The target is a cold shock CspA family protein from Nocardia puris.

Target sequence: MQAEHTLTPDTEERCGVVVWFNAETGWGIVEDGDLRAIVRRDGLDLTRLRRGTTLQTGQRIAFRVRLRGSDFEAHAVADPDRRQSE

Starting nanobody, numbered sequentially along the chain: QVQLVESGGGLVRPGGSLRLSCAASGSTSGISTMGWYRQAPGKQRELVARINGSGLAAYADSVKGRFTISRDNAKNAVYLQMNSLKPEDTAVYYCNAKIITRDMKEYWGQGTQVTVSS

Structure prediction before any mutation:
């Protein structure tokens, strides 16, 4: 099945919080105000995260949003104060 | 529990416009994304457009530049402005809402028919 989609330009980096994350399944939910997005382990920027491959409920994060399939997903997830990529 | 009610479908000539509306009611506080899908006879249901709570929108290539999705967060309503309609846009259009939680709830409307013909 082919899903047709047009990507909006990647969003500016935003700050939000982890709603929850399941380290066994490798996915979770993040939010910033009215925005909720799925986060998967492959969306974590491991060079900019202190806790490695997991996130904790209530953790503050920086992230961008992309469309993946039919869902908006967080990616480039990092600690807000880490400056390894800029 | 979320109920979605579509309106605005109808018959229109090629090149015409229609505006679809969808209102959500019930336990709507958790709705994170809303969108429109369509299904023509004998074809699979396909995504037309989606919009998240911040207003970020995405479109199928076949409708880009002709359709615009918008959202009123206070009313939990979503709209689809369809311009420059073509016969191939003929389908039943379904409103969709997703509550992004650990259980991932998805809700569908009953659909509204859009027919584009001479």
């Amino acid at each position: 099945m082919q899903a047709e989609h047009t990507l909006t330009p990647d969003t500016e980096e935003r700050c939000g919080v982890v709603v929850w994350f399941n380290a066994e399944t490798g996915w979770g939910i993040v939010e910033d105000g009215d925005l909720r997005a799925i986060v998967r382990r492959d969306g974590l920027d491991l060079t900019r995260l202190r806790r490695g491959t997991t996130l904790q409920t209530g953790q503050r994060i920086a992230f961008r949003v992309r469309l993946r399939g039919s869902d908006f997903e967080a990616h480039a997830v990092a600690d807000p104060d880490r400056r390894q990529s800029e | 529990q979320v109920q979605l009610v579509e309106s605005g479908g109808g018959l229109v000539r090629p090149g015409g416009s229609l505006r679809l509306s969808c209102a959500a009611s019930g336990s709507t506080s958790g709705i994170s994304t809303m969108g429109w899908y369509r299904q023509a006879p004998g074809k699979q249901r396909e995504l037309v457009a989606r919009i998240n709570g911040s207003g970020l929108a995405a479109y199928a290539d076949s409708v880009k530049g002709r359709f615009t999705i918008s959202r009123d967060n206070a009313k939990n309503a979503v709209y689809l402005q369809m311009n420059s309609l073509k016969p191939e846009d003929t389908a039943v259009y379904y409103c969709n809402a997703k509550i992004i939680t650990r259980d991932m709830k998805e809700y569908w409307g009953q659909g509204t028919q859009v027919t584009v013909s001479s």

Every structure and effect on binding described here is a computed prediction, not a measured result.

The binder's R102, in CDR3, rests against the target's W20. Which label fits the predicted effect of R102L: beneficial, detrimental or neutral?

Detrimental, and by a large margin, so the starting design stays. The variant cannot be placed reliably on the target. Arginine can lay its flat, charged tip over a tryptophan ring, and the shorter, uncharged leucine probably cannot replace that interaction.

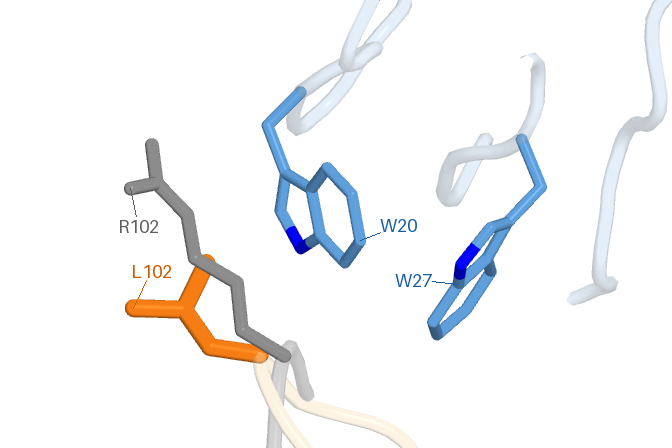
R102L near the target's W20 and W27, with the old side chain in gray, the new one in orange and target residues in blue. In every panel, a dashed line is a polar contact in that particular model; the discussion ignores those that don't recur across predictions.

Also in CDR3, M104 lies against the target's W27 and I38. Does M104L sacrifice predicted binding strength?

Yes, strength is sacrificed, and the substitution is dropped. The binding arrangement becomes uncertain. Both side chains are hydrophobic, so shape is the likely issue: slender, flexible methionine may settle against these residues in a way that branched leucine cannot.

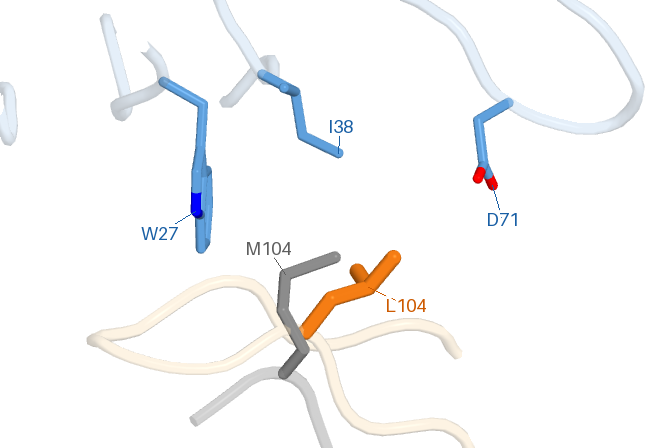
M104L beside the target's W27, I38 and D71.

In CDR2, A58 touches the target's L67. Would A58G hurt how this binder is expected to stick?

No, it should help, and this variant becomes the best design so far. G58 only grazes the target's L67 and F72, so added contact at this position does not explain the gain. Removing the methyl group may let CDR2 sit more comfortably against the target.

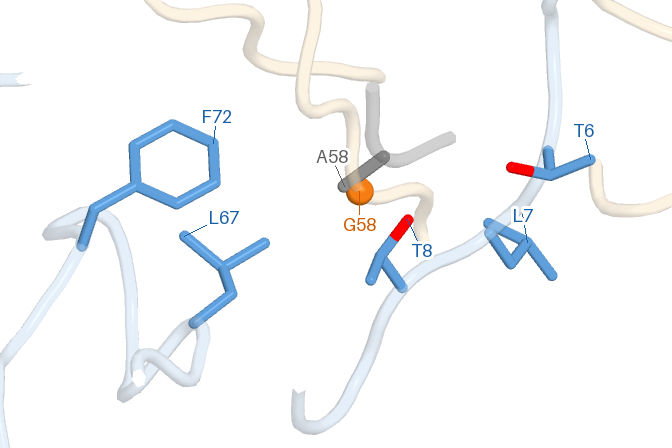
A58G with the target's T6, L7, T8, L67 and F72.

The next step builds on the A58G design, where I51 of CDR2 just brushes the target's F72. Is I51M predicted to be beneficial, detrimental or neutral?

Detrimental, so I51 stays. Methionine makes the same faint contact with F72, leaving the loss unexplained by the interface. Isoleucine may be better at supporting the binder's own CDR2.

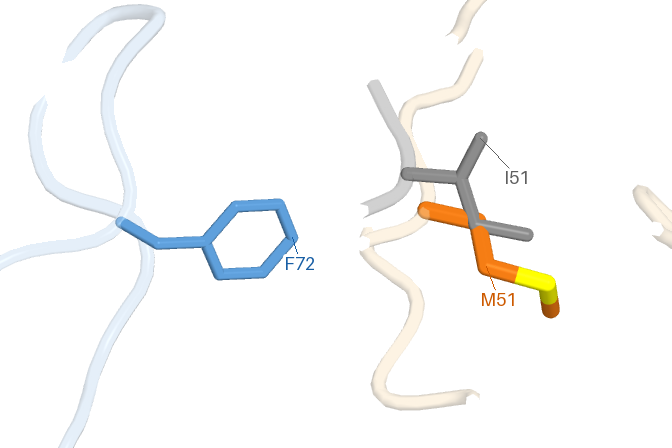
I51M near the target's F72.

K98, in the binder's CDR3, forms a salt bridge with the target's D71. Does K98N give up binding strength in the prediction?

Yes, a great deal, and it is set aside. No dependable picture of the complex emerges. Asparagine is shorter than lysine and neutral, so it cannot form the salt bridge, which suggests that this charge pair helps anchor the binder.

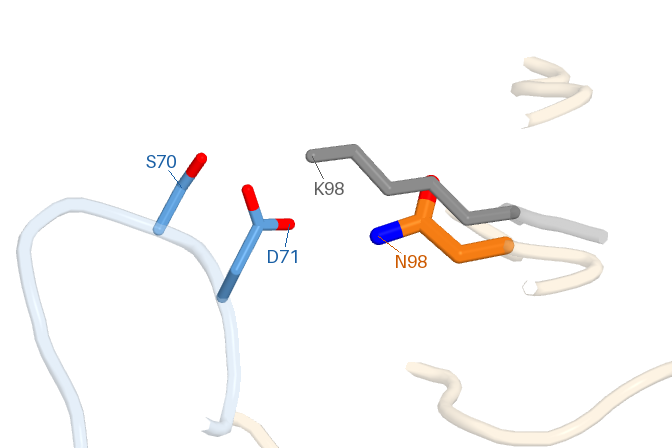
K98N opposite the target's S70 and D71.

I100 of CDR3 presses against the target's I29, while its backbone hydrogen-bonds to the target's R36. Would I100F hurt the modelled binding?

Yes, it is predicted to hurt, and I100 is retained. F100 keeps both interactions and also lies against the target's R36, A37 and I38. Elsewhere, the binder's K64 picks up contact with the target's T6. The contacts do not account for the loss, though the ring may fit awkwardly. Touching more of the target does not guarantee a better design.

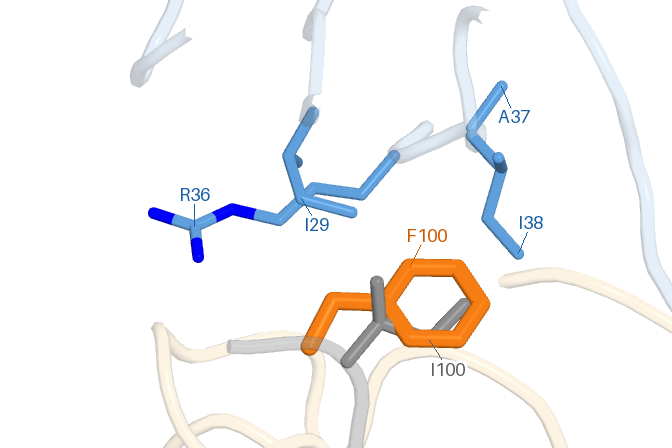
I100F among the target's I29, R36, A37 and I38.

R50, in CDR2, hydrogen-bonds to the backbone of the target's S70 and leans on S70 and F72. Which label suits the computed effect of R50Y: beneficial, detrimental or neutral?

Strongly detrimental, leaving the best design so far unchanged. The variant has no well-defined position on the target. Tyrosine can donate a hydrogen bond, but its rigid ring probably cannot follow the path that takes arginine past F72 to the S70 backbone.

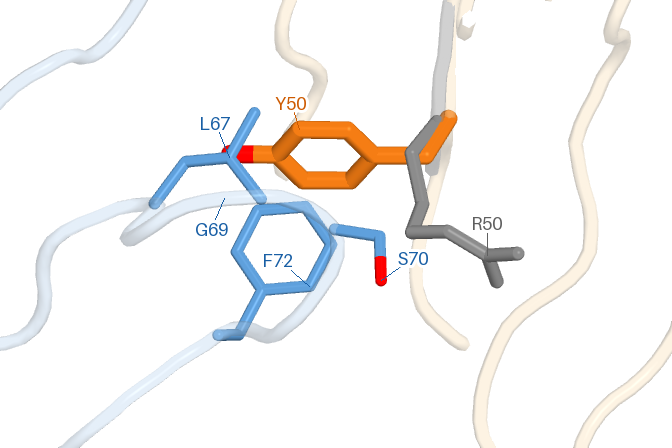
R50Y laid onto the earlier design's pose, with the target's L67, G69, S70 and F72.

Back in CDR3, K98 still pairs with the target's D71. Does K98R sacrifice expected binding strength?

Yes, though less severely than K98N, and lysine stays. R98 preserves the salt bridge. In the binder's framework, Y37 gains a hydrogen bond to the target's S70, while L47 loses its contact with that residue. Positive charge seems to be only part of the requirement, and arginine's broader tip may shift the local fit.

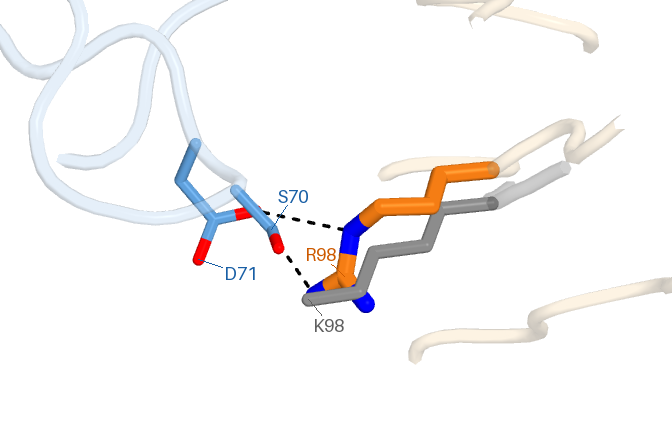
K98R beside the target's S70 and D71.

G53 of CDR2 makes only glancing contact with the target's D34. Would G53R hurt how the binder is predicted to hold on?

No, there is likely no real effect, and the substitution is not carried forward. R53 rests against D34 without forming a salt bridge, and the binder's A57 gains a backbone hydrogen bond to the target's T8. There appears to be room for a long side chain here, but placing opposite charges near each other brings no clear benefit.

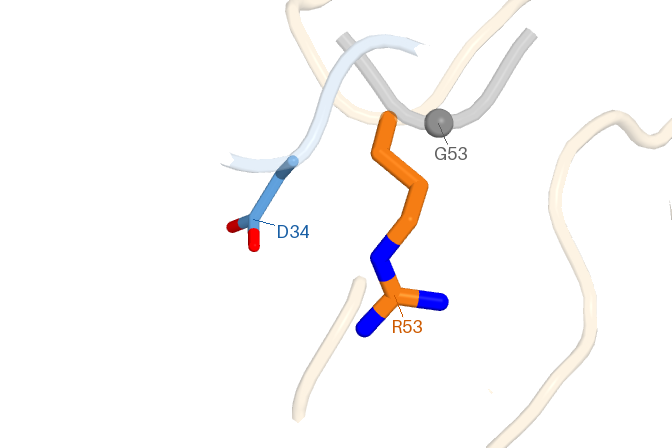
G53R next to the target's D34.

G58, introduced earlier in CDR2, lightly touches the target's L67 and F72. Should the predicted effect of G58H be called beneficial, detrimental or neutral?

Detrimental, and heavily so, which keeps glycine in place. How the variant would sit on the target is unclear. With glycine ahead of alanine and far ahead of histidine, the simplest inference is that this spot has very little room for a side chain.

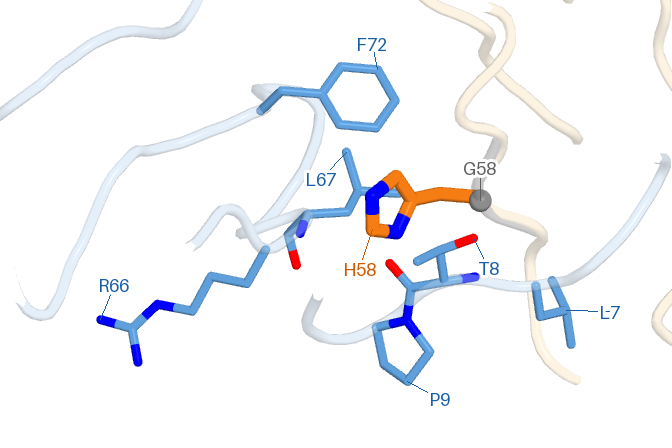
G58H laid onto the earlier design's pose, with the target's L7, T8, P9, R66, L67 and F72.

The binder's S54, in CDR2, sits against the target's L35. Does S54Y cost binding strength in the model?

Yes, the cost is large, and serine stays. The prediction no longer settles on a trustworthy complex. An aromatic ring can be a good partner for leucine, but tyrosine is much larger than serine and probably crowds a loop that runs close to the target.

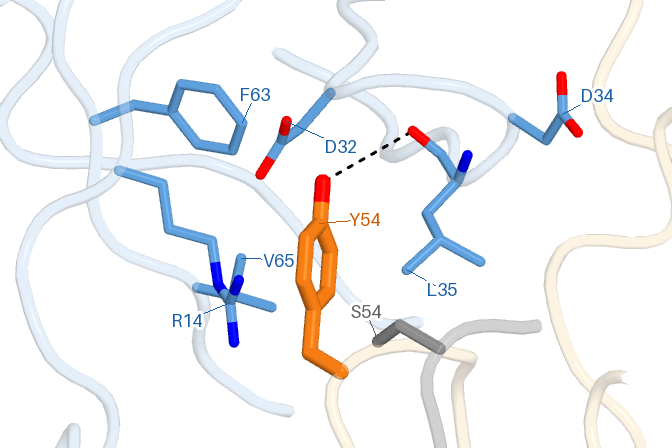
S54Y with the target's R14, D32, D34, L35, F63 and V65.

Further along CDR2, L56 nestles against the target's T11, V65 and F72. Would L56A hurt the predicted grip on the target?

Yes, it is expected to hurt badly, so L56 remains. Alanine loses T11 and V65 and scarcely reaches F72. Leucine likely supplies the hydrophobic bulk needed to cover V65 and F72. Trimming a side chain thus has opposite effects at the nearby positions 56 and 58.

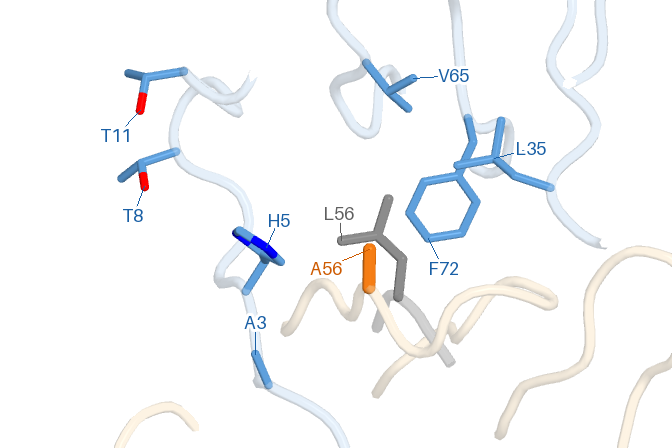
L56A with the target's A3, H5, T8, T11, L35, V65 and F72.

Consider again K98, the CDR3 partner of the target's D71. Which label does the prediction give K98P: beneficial, detrimental or neutral?

Detrimental, by a wide margin, and it is discarded. The variant finds no convincing placement. Proline removes the charge and restricts the backbone, which may also distort the base of CDR3. Both neutral replacements fare far worse than lysine while arginine loses less, consistent with an important role for the salt bridge.

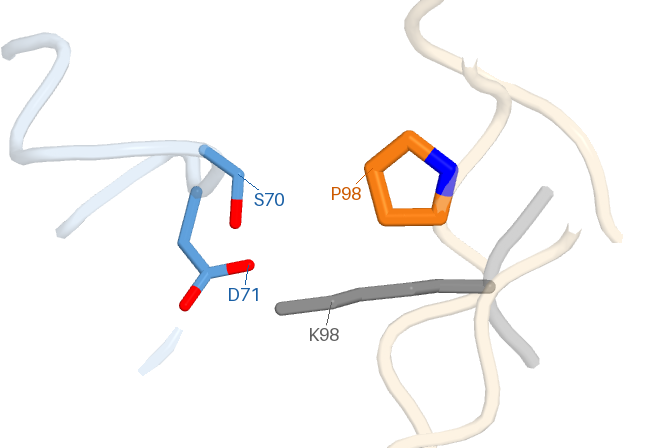
K98P facing the target's S70 and D71.

In CDR1, T33 touches the target's F72. Does T33F sacrifice computed binding strength?

No, predicted strength improves greatly, and T33F joins A58G in the best design so far. F33 lies against both D71 and F72 of the target. Elsewhere on the binder, S32 gains contact with the target's R36, Y37 hydrogen-bonds to S70, and N52 hydrogen-bonds to the R36 backbone, although L56 loses touch with T11. The ring probably fills space that threonine leaves open and helps seat the neighboring residues.

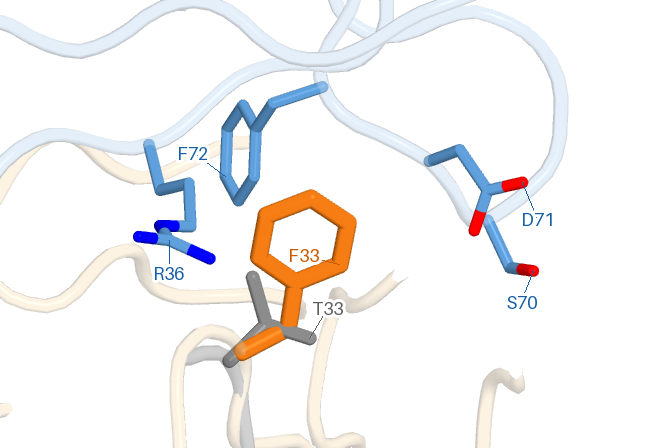
T33F with the target's R36, S70, D71 and F72.

In the A58G/T33F design, R50 of CDR2 rests on the target's L67 and F72 and still hydrogen-bonds to the S70 backbone. Would R50F hurt the expected binding?

Yes, it is predicted to hurt severely, and arginine is kept. The complex can no longer be modelled with confidence. Phenylalanine might suit the hydrophobic neighbors, but its side chain cannot donate that hydrogen bond. Since tyrosine also fares poorly, the position likely depends on arginine's combination of reach, flexibility and a polar tip.

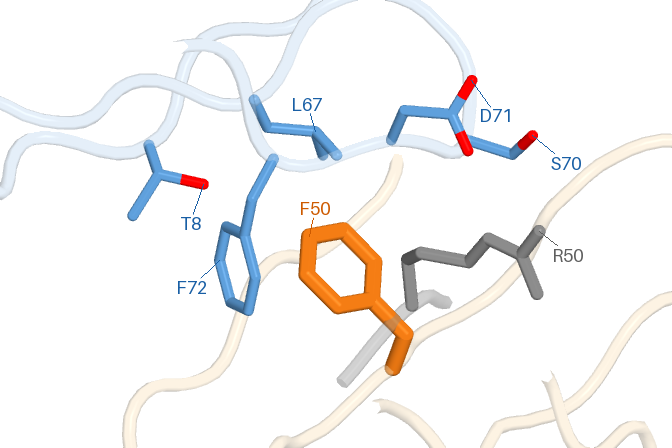
R50F among the target's T8, L67, S70, D71 and F72.

F33, in the binder's CDR1, now lies along the target's D71 and F72. Is F33L expected to be beneficial, detrimental or neutral?

Sharply detrimental, so phenylalanine stays. L33 still touches F72 but loses D71. The interactions that arrive with T33F also disappear: binder S32 and N52 with the target's R36, and binder Y37 with its S70. Neither threonine nor leucine supports them, which suggests that the size and flat shape of the ring matter beyond hydrophobicity alone.

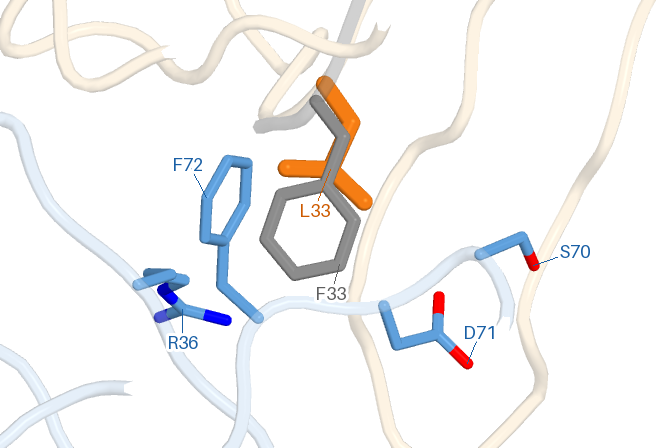
F33L with the target's R36, S70, D71 and F72.

The best design overall is A58G/T33F, which has a confidently modelled interface and is predicted to bind far better than the starting nanobody.

Final sequence: QVQLVESGGGLVRPGGSLRLSCAASGSTSGISFMGWYRQAPGKQRELVARINGSGLAGYADSVKGRFTISRDNAKNAVYLQMNSLKPEDTAVYYCNAKIITRDMKEYWGQGTQVTVSS

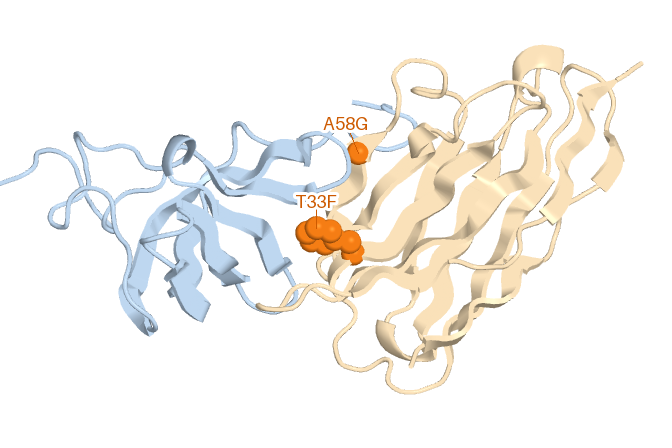
The whole final complex, with the target in pale blue, the binder in pale orange and the positions changed by A58G/T33F as orange spheres.

For this target, the predictions favor a binder that surrounds F72 and engages the neighboring S70 and D71. On the binder, that means an aromatic ring at position 33, arginine at 50 to reach the S70 backbone, leucine at 56 to cover V65 and F72, and lysine at 98 to pair with D71. The binder's CDR3 also does best with I100 against the target's I29, R102 against W20, and M104 against W27 and I38.

Small residues are favored where CDR2 runs close to the target: glycine at 58 and serine at 54. In the final model, the backbones of the binder's S54 and A57 hydrogen-bond to those of the target's D34 and T8, respectively. Binder position 53 tolerates arginine without a clear gain.

The predictions argue against aromatic rings at binder positions 50, 54, 58 and 100, against losing the charge at 98 or 102, and against shrinking 33 or 56. Even the conservative substitutions I51M, K98R and M104L weaken predicted binding, so a side chain's shape appears to matter here as well as its chemical class.